# Redesigning a nanobody against a DUF1934 protein

The target is a DUF1934 domain-containing protein from Bacillota.

Target sequence: MRKEVLVTVRGTQTNDFGEQDTIELVTMGSYYLKNSSYYIVYNETELSGMEGTVTSVKAEADKVTVNRMGTSEMKHVFEEGVPDEGSYVTPFGQLFTSVFPRKVEVDLTDVGGSINLEYELALDRQRIGYNELCITVKEV

Starting nanobody, numbered sequentially along the chain: QLQLVESGGGLVQAGGSLRLSCTASGSHLLMGWFRQGPGKEREFVAYILSGKSTRYYADSVKGRFTISRDNAKNTLYLQMNSLKSEDTAVYYCAALEFGLIIAVVWGKGTRVTVSS

A model of the two together, with the target as the first chain:
């Protein structure tokens, strides 16, 4: 039961000086339910700098897994209060990445909805800032 | 949209110097330089982490190249000294973007030609 959907991904980062940058990607993707988890699957574009990457978002009631495959490779699990550490292979080399989820809110049904994540991000154990990520899914 | 614009490439004789610049449309924690020589794969040159003195260099350029940045101007520099013919390449600026968790942004490149 896969649906073609409009996926909107909006990310805002606030650095330690209070400066904010926002980026928004709007693309077509697939939306389906499997084993009580919703999946949102879409291709990254040049706008996100990850052209050639497929992003899969698995949403459970209180846990979200983001997996990137292709030209960029990354997997992170967002569960409130549970740090997640990983390795991200980039053109700059292998980076040690950490996410510290502060809010994981999943409001999805068979017709779509939203995911809201708030997390702190660190690279090589250096704090980068505070991030807000909103993923919205709408039937076409 | 985030943009990176390189400049400063040109023709230089071996043993000479050039300074490359890369202007970013926003602040970035990690910026760096890559290069692609004729018939070769793109290779890492150097990167710098904002807010720290930490700089990383490929072995082939250590001691000859210096990476730096001016945070007020959102500009990354690559000072290239003691240039060799094997440094001939298109040089690309790259940065990490963190709004969509982690992504890489590439510039369009600037050509450096080192003549014997």
């Amino acid at each position: 039961m896969r649906k073609e959907v409009l996926v909107t991904v909006r990310g805002t980062q606030t650095n330690d000086f209070g400066e904010q940058d926002t980026i928004e990607l709007v693309t077509m993707g697939s939306y389906y339910l499997k084993n009580s988890s919703y999946y949102i699957v879409y291709n990254e574009t040049e706008l996100s700098g990850m052209e050639g990457t497929v992003t899969s978002v698995k949403a459970e009631a209180d846990k979200v897994t983001v997996n990137r495959m292709g030209t960029s490779e990354m997997k992170h699990v967002f569960e409130e209060g549970v740090p997640d550490e990983g390795s991200y292979v980039t053109p700059f080399g292998q980076l040690f990445t950490s996410v510290f989820p502060r809010k994981v809110e999943v409001d999805l049904t068979d017709v779509g909805g939203s995911i809201n994540l708030e997390y702190e991000l660190a690279l090589d154990r250096q704090r980068i800032g505070y991030n807000e990520l909103c993923i919205t899914v709408k039937e076409v | 949209q985030l943009q990176l614009v390189e400049s400063g490439g040109g023709l230089v004789q071996a043993g000479g110097s050039l300074r490359l610049s890369c202007t970013a449309s926003g602040s970035h924690l990690l910026m760096g330089w890559f290069r692609q020589g004729p018939g070769k794969e793109r290779e890492f040159v150097a990167y710098i982490l904002s807010g720290k003195s930490t700089r990383y260099y490929a072995d082939s350029v250590k001691g000859r190249f210096t990476i730096s940045r001016d945070n007020a101007k959102n500009t990354l520099y690559l000072q290239m000294n003691s240039l060799k013919s094997e440094d001939t390449a298109v040089y690309y600026c790259a940065a990490l973007e963190f709004g969509l968790i982690i992504a890489v942004v590439w510039g369009k490149g600037t050509r450096v030609t080192v003549s014997s």

All structures and changes in binding described here are computed predictions, not measurements.

## Y47M/K52Q

The swaps are Y47M/K52Q, and the binder's predicted hold on the target is looser. Methionine rests against target F92 as tyrosine does, while glutamine loses lysine's faint contact with target Q126. Losing an aromatic partner for F92 may matter, but neither swap is tested alone.

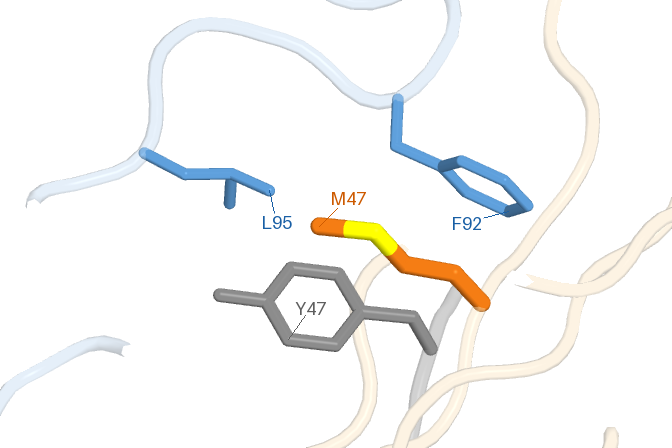
Y47M near target F92 and L95, with the old side chain gray, the new one orange and target residues blue. In every panel, a dashed line is a polar contact in that particular model; the discussion ignores those that don't recur across predictions.

## I101V

The predicted effect of I101V on binding is strongly detrimental. Isoleucine sits among target strand residues V66, M74, F78 and L133; with valine, the binder cannot be placed reliably. In this arrangement of the binder's loop, the shorter side chain may underfill a hydrophobic pocket.

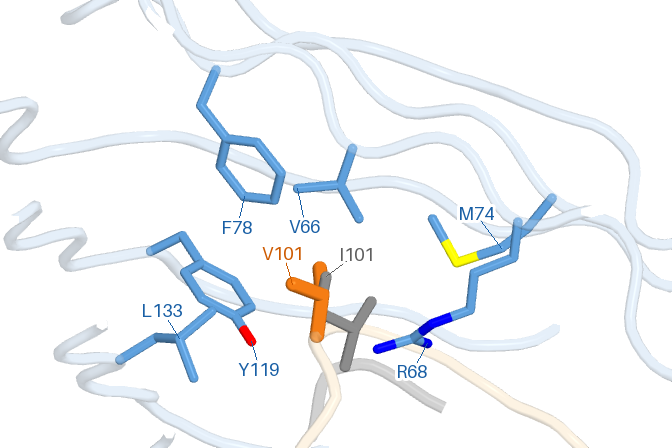
I101V among target V66, M74, F78 and L133.

## I102S

Consider I102S. Relative to the baseline, still the starting nanobody, predicted affinity is lowered. Isoleucine lies against target Y88 and T97 and makes backbone hydrogen bonds to R68 and Y88. Serine only grazes its neighbors, suggesting that the larger side chain helps seat the backbone in this pose.

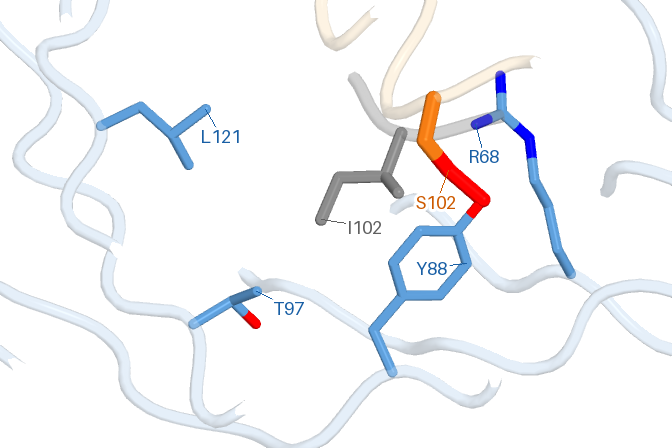
I102S beside target R68, Y88 and T97.

## A103G/V104T

The binder receives A103G/V104T, and the predicted outcome is an improvement. Glycine trades alanine's contact with target M50 for a backbone-to-backbone hydrogen bond with S48. Threonine keeps valine's contact with target P91 and adds a similar bond with G49.

The pose shifts: binder S27 now bonds to target D21, and binder L100 leaves target V9 and I23. Glycine's flexibility may permit the backbone pairing, though either swap could contribute. This design becomes the baseline.

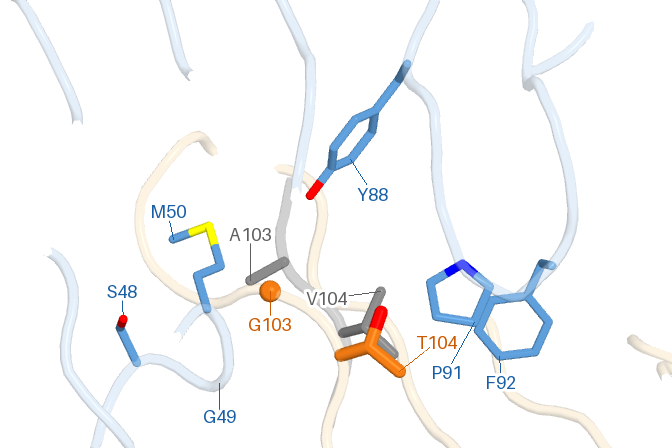
A103G/V104T beside target S48, G49, M50 and P91.

## T54S/F98N

The T54S/F98N swaps seem to do nothing to predicted binding. Serine retains threonine's hydrogen bond to target Q126 but not its packing. Asparagine gives up phenylalanine's contact with target L121, which binder L29 picks up, perhaps compensating. The baseline stays.

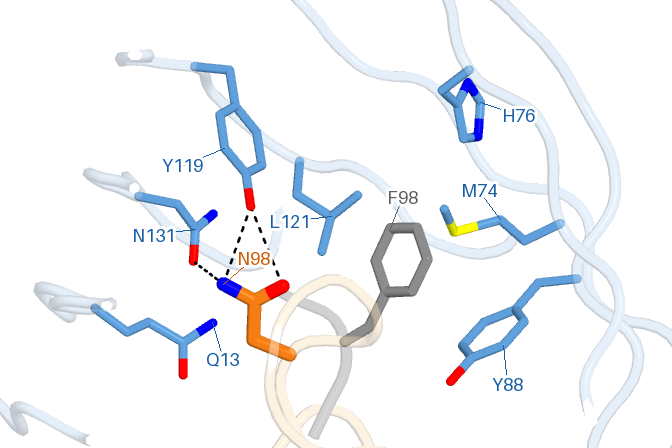
F98N near target Q13, L121 and N131.

## L100F/I101V

Predicted affinity following L100F/I101V turns out higher. Phenylalanine keeps leucine's contacts with target R68, M74, F78 and Y119, and also reaches H76 and V99. Binder residue 101 moves from target G11 and L133 to V9 and I23.

I101V alone was very costly, but since the pose shift, binder residue 100 occupies the pocket at target M74 and F78. That plausibly makes a smaller residue at 101 acceptable. Both swaps are carried forward.

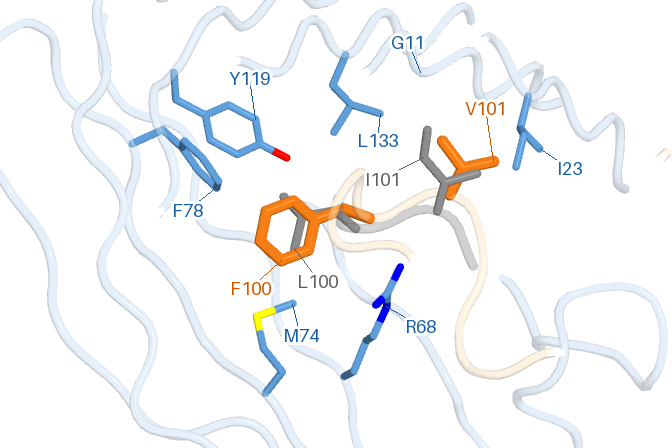
L100F/I101V among target I23, M74, F78 and Y119.

## L30W

The swap is L30W, and the predicted hold is much looser. Leucine nestles against F92 in a target loop, whereas tryptophan yields no trustworthy model of the complex. Its double ring is probably too bulky here, and leucine stays.

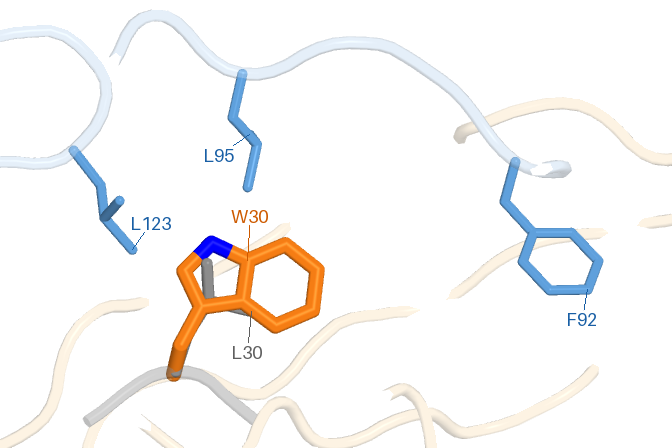
L30W near target F92, L95 and L123.

## F98N/G99P

The predicted effect of F98N/G99P is favorable. Asparagine surrenders phenylalanine's packing against target Y88, L95, L121, L123 and I128, and its backbone bond to N131. Proline, replacing a scarcely engaged glycine, meets target M74, Y88 and L121 and makes a backbone hydrogen bond to R68.

F98N was part of a neutral pair earlier, so proline may supply the gain, perhaps by stiffening the loop, but no design isolates it. The pair joins the baseline.

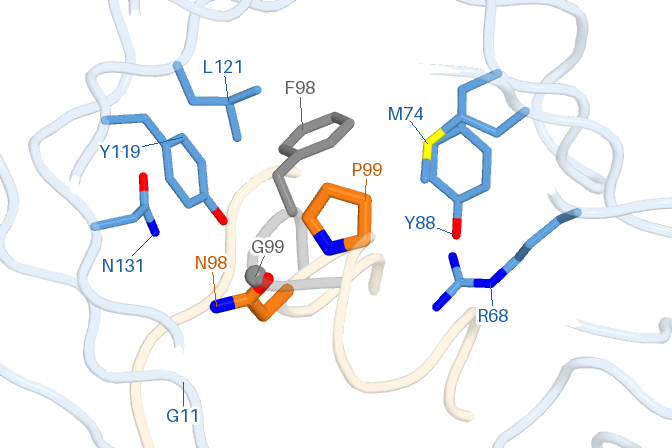
F98N/G99P among target R68, M74, Y88 and L121.

## A94W

Consider A94W. Relative to the baseline, predicted affinity is sharply lowered. Alanine touches target F92; tryptophan also reaches T90 and P91. However, binder L96 loses target T90, and binder P99 loses target M74. The large ring appears to gain its contacts by displacing neighbors.

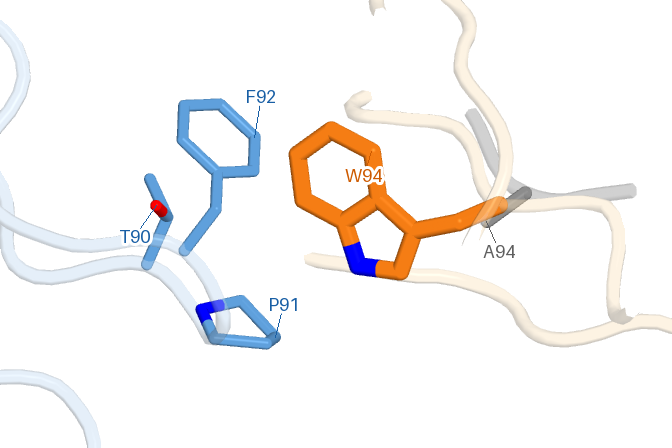
A94W against target T90, P91 and F92.

## K52M/P99Y

With K52M/P99Y, the predicted outcome is a steep decline. Methionine loses lysine's packing against target Q126 and its hydrogen bond to the R127 backbone. Tyrosine reaches farther than proline and bonds to target H76, but the backbone bond to R68 disappears, and binder F100 loses target V99. Either swap could be responsible; neither is kept.

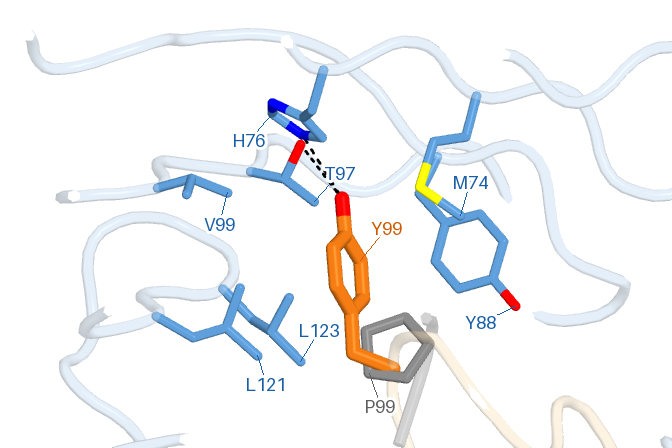
P99Y among target M74, H76, Y88 and L121.

## G32W

The G32W swap seems to hurt predicted binding badly. Glycine skims target F92, and tryptophan merely skims L95. Meanwhile, binder L30 and F34 lose target F92 and P91, respectively. Glycine probably leaves room that this target loop needs.

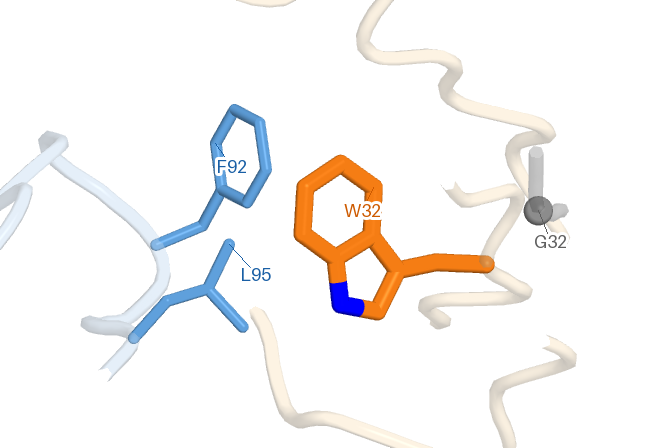
G32W near target F92 and L95.

## M31W/I102S

Predicted affinity following M31W/I102S turns out essentially unchanged. Binder residue 31 hardly meets target F92 in either form. Serine loses isoleucine's packing against target I23 and S48, while binder Y56 and E97 gain hydrogen bonds to target D124 and Q13.

I102S may cost less than before because isoleucine now has different partners, or because the new bonds compensate. The baseline stays.

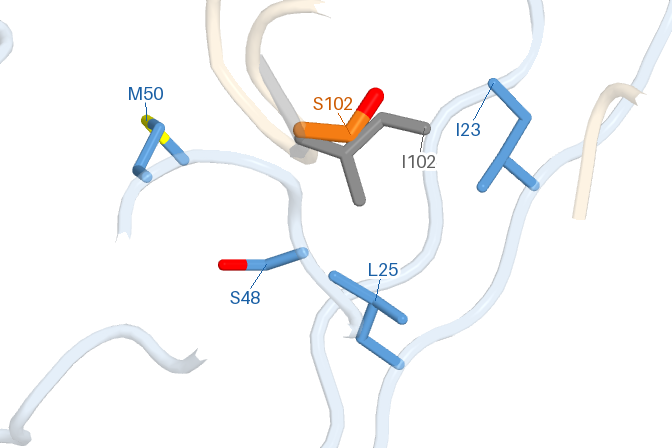
I102S beside target I23, L25, S48 and M50.

## A94G/V101A

The swaps are A94G/V101A, and the predicted hold is far looser. Glycine loses alanine's contact with target F92, and alanine cannot match valine's packing against target V9 and I23. Trimming both side chains probably leaves hydrophobic gaps that a new hydrogen bond from binder N98 to target Y119 cannot offset.

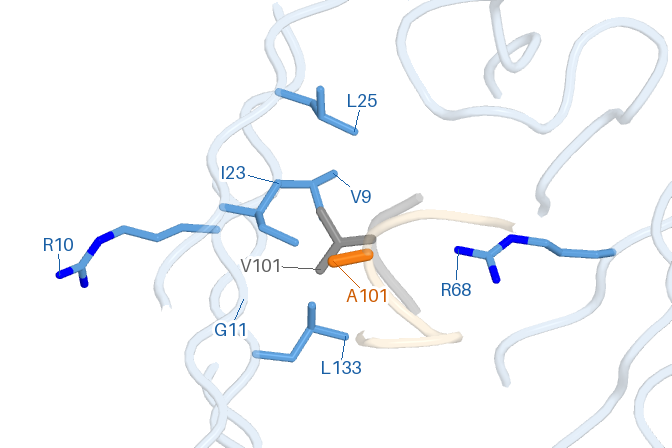
V101A near target V9, I23 and L133.

## F100P/V101L

The predicted effect of F100P/V101L is severely detrimental. Proline keeps some of phenylalanine's pocket contacts but loses target V66, V99 and L133. Leucine takes over V66 and L133, abandoning valine's partners, target V9 and I23. Binder P99 also switches its backbone bond from target R68 to Y119. The loop seems to rearrange into a poorer fit, and both swaps are dropped.

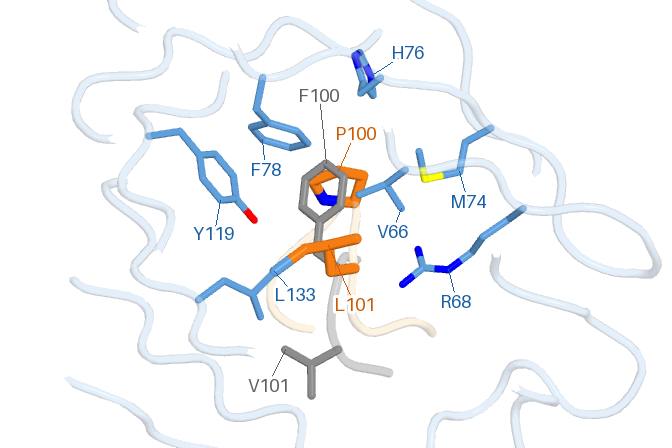
F100P/V101L among target V66, R68, F78 and L133.

## Y56T

Consider Y56T. Predicted affinity is neither raised nor lowered. Tyrosine only brushes target D124 and threonine finds no lasting partner, so there is apparently little to lose. The baseline keeps tyrosine.

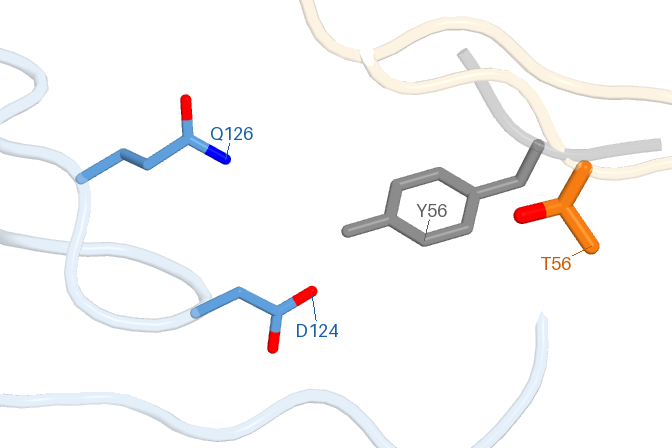
Y56T near target D124 and Q126.

## L96I

The binder receives L96I, and the predicted outcome is an improvement. Isoleucine preserves leucine's contacts with target Y88 and T90 and adds F92, while binder E97 gains a backbone hydrogen bond to target Q13. Branching nearer the backbone may fit this target loop better without adding volume. The swap is kept.

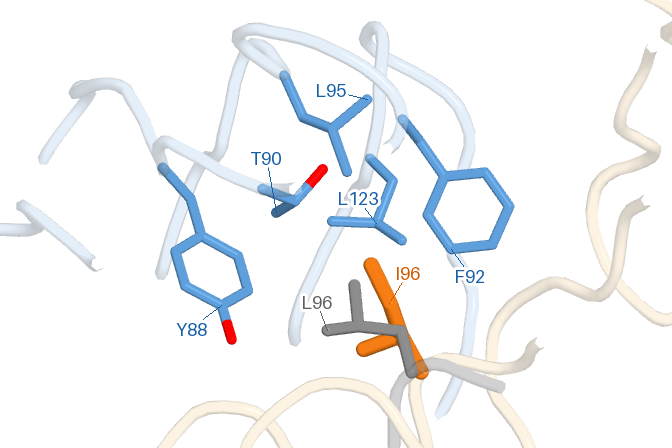
L96I against target Y88, T90 and F92.

## L29I

The L29I swap seems to help predicted binding. Isoleucine holds leucine's contacts with target L123 and I128 and adds L121, apparently covering this hydrophobic strand surface more fully. Binder L30 also gains target L95, and binder K52 forms a salt bridge with target D16. This design becomes the baseline.

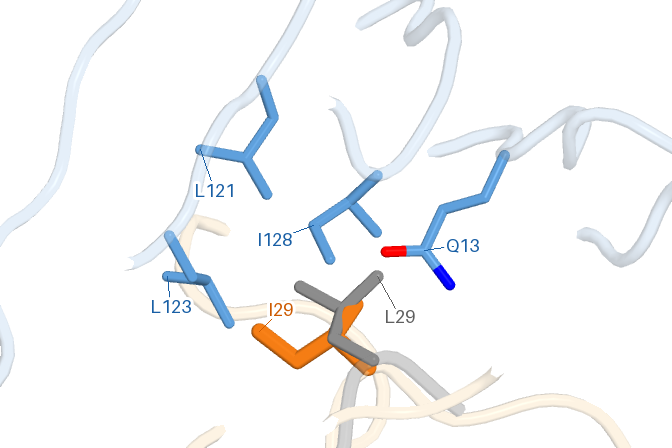
L29I against target L121, L123 and I128.

## L29I/L96I/F98N/G99P/L100F/I101V/A103G/V104T

The best design combines these swaps and is predicted to bind far better than the starting nanobody.

Final sequence: QLQLVESGGGLVQAGGSLRLSCTASGSHILMGWFRQGPGKEREFVAYILSGKSTRYYADSVKGRFTISRDNAKNTLYLQMNSLKSEDTAVYYCAAIENPFVIGTVWGKGTRVTVSS

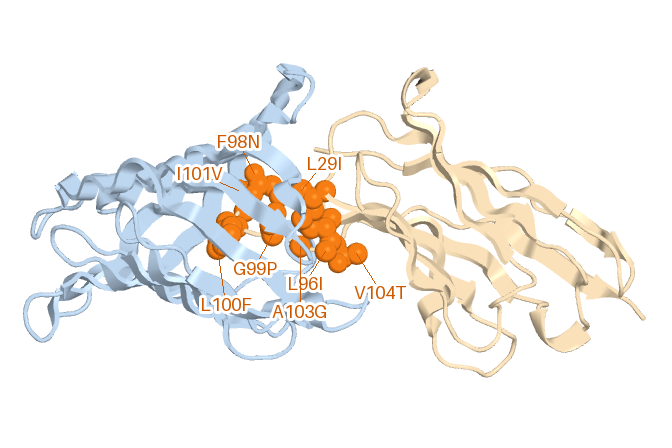
The final complex, with the target pale blue, the binder pale orange and side chains that differ from the start as orange spheres.

Against the target's strands, the predictions favor a hydrophobic binder loop: proline at 99 against target Y88 and L121, phenylalanine at 100 in the pocket around M74 and F78, and valine at 101 against V9 and I23. Backbone hydrogen bonds secure this loop, from binder P99 and F100 to target R68 and from binder G103 to target S48. These residues arrive in paired swaps, so their individual contributions remain uncertain.

Around target P91 and F92, the predictions favor small binder residues at 32 and 94, medium aliphatic ones at 30 and 96, and probably an aromatic at 47. Isoleucine outperforms leucine at 96, and also at 29 against target L121, L123 and I128. Lysine at binder position 52 offers useful-looking polar contacts, while 56 tolerates threonine.

The predictions argue against tryptophan at binder positions 30, 32 or 94, and against shrinking whichever residue fills the pocket at target F78. They favor a closer fit that preserves neighboring contacts over added bulk that disturbs them.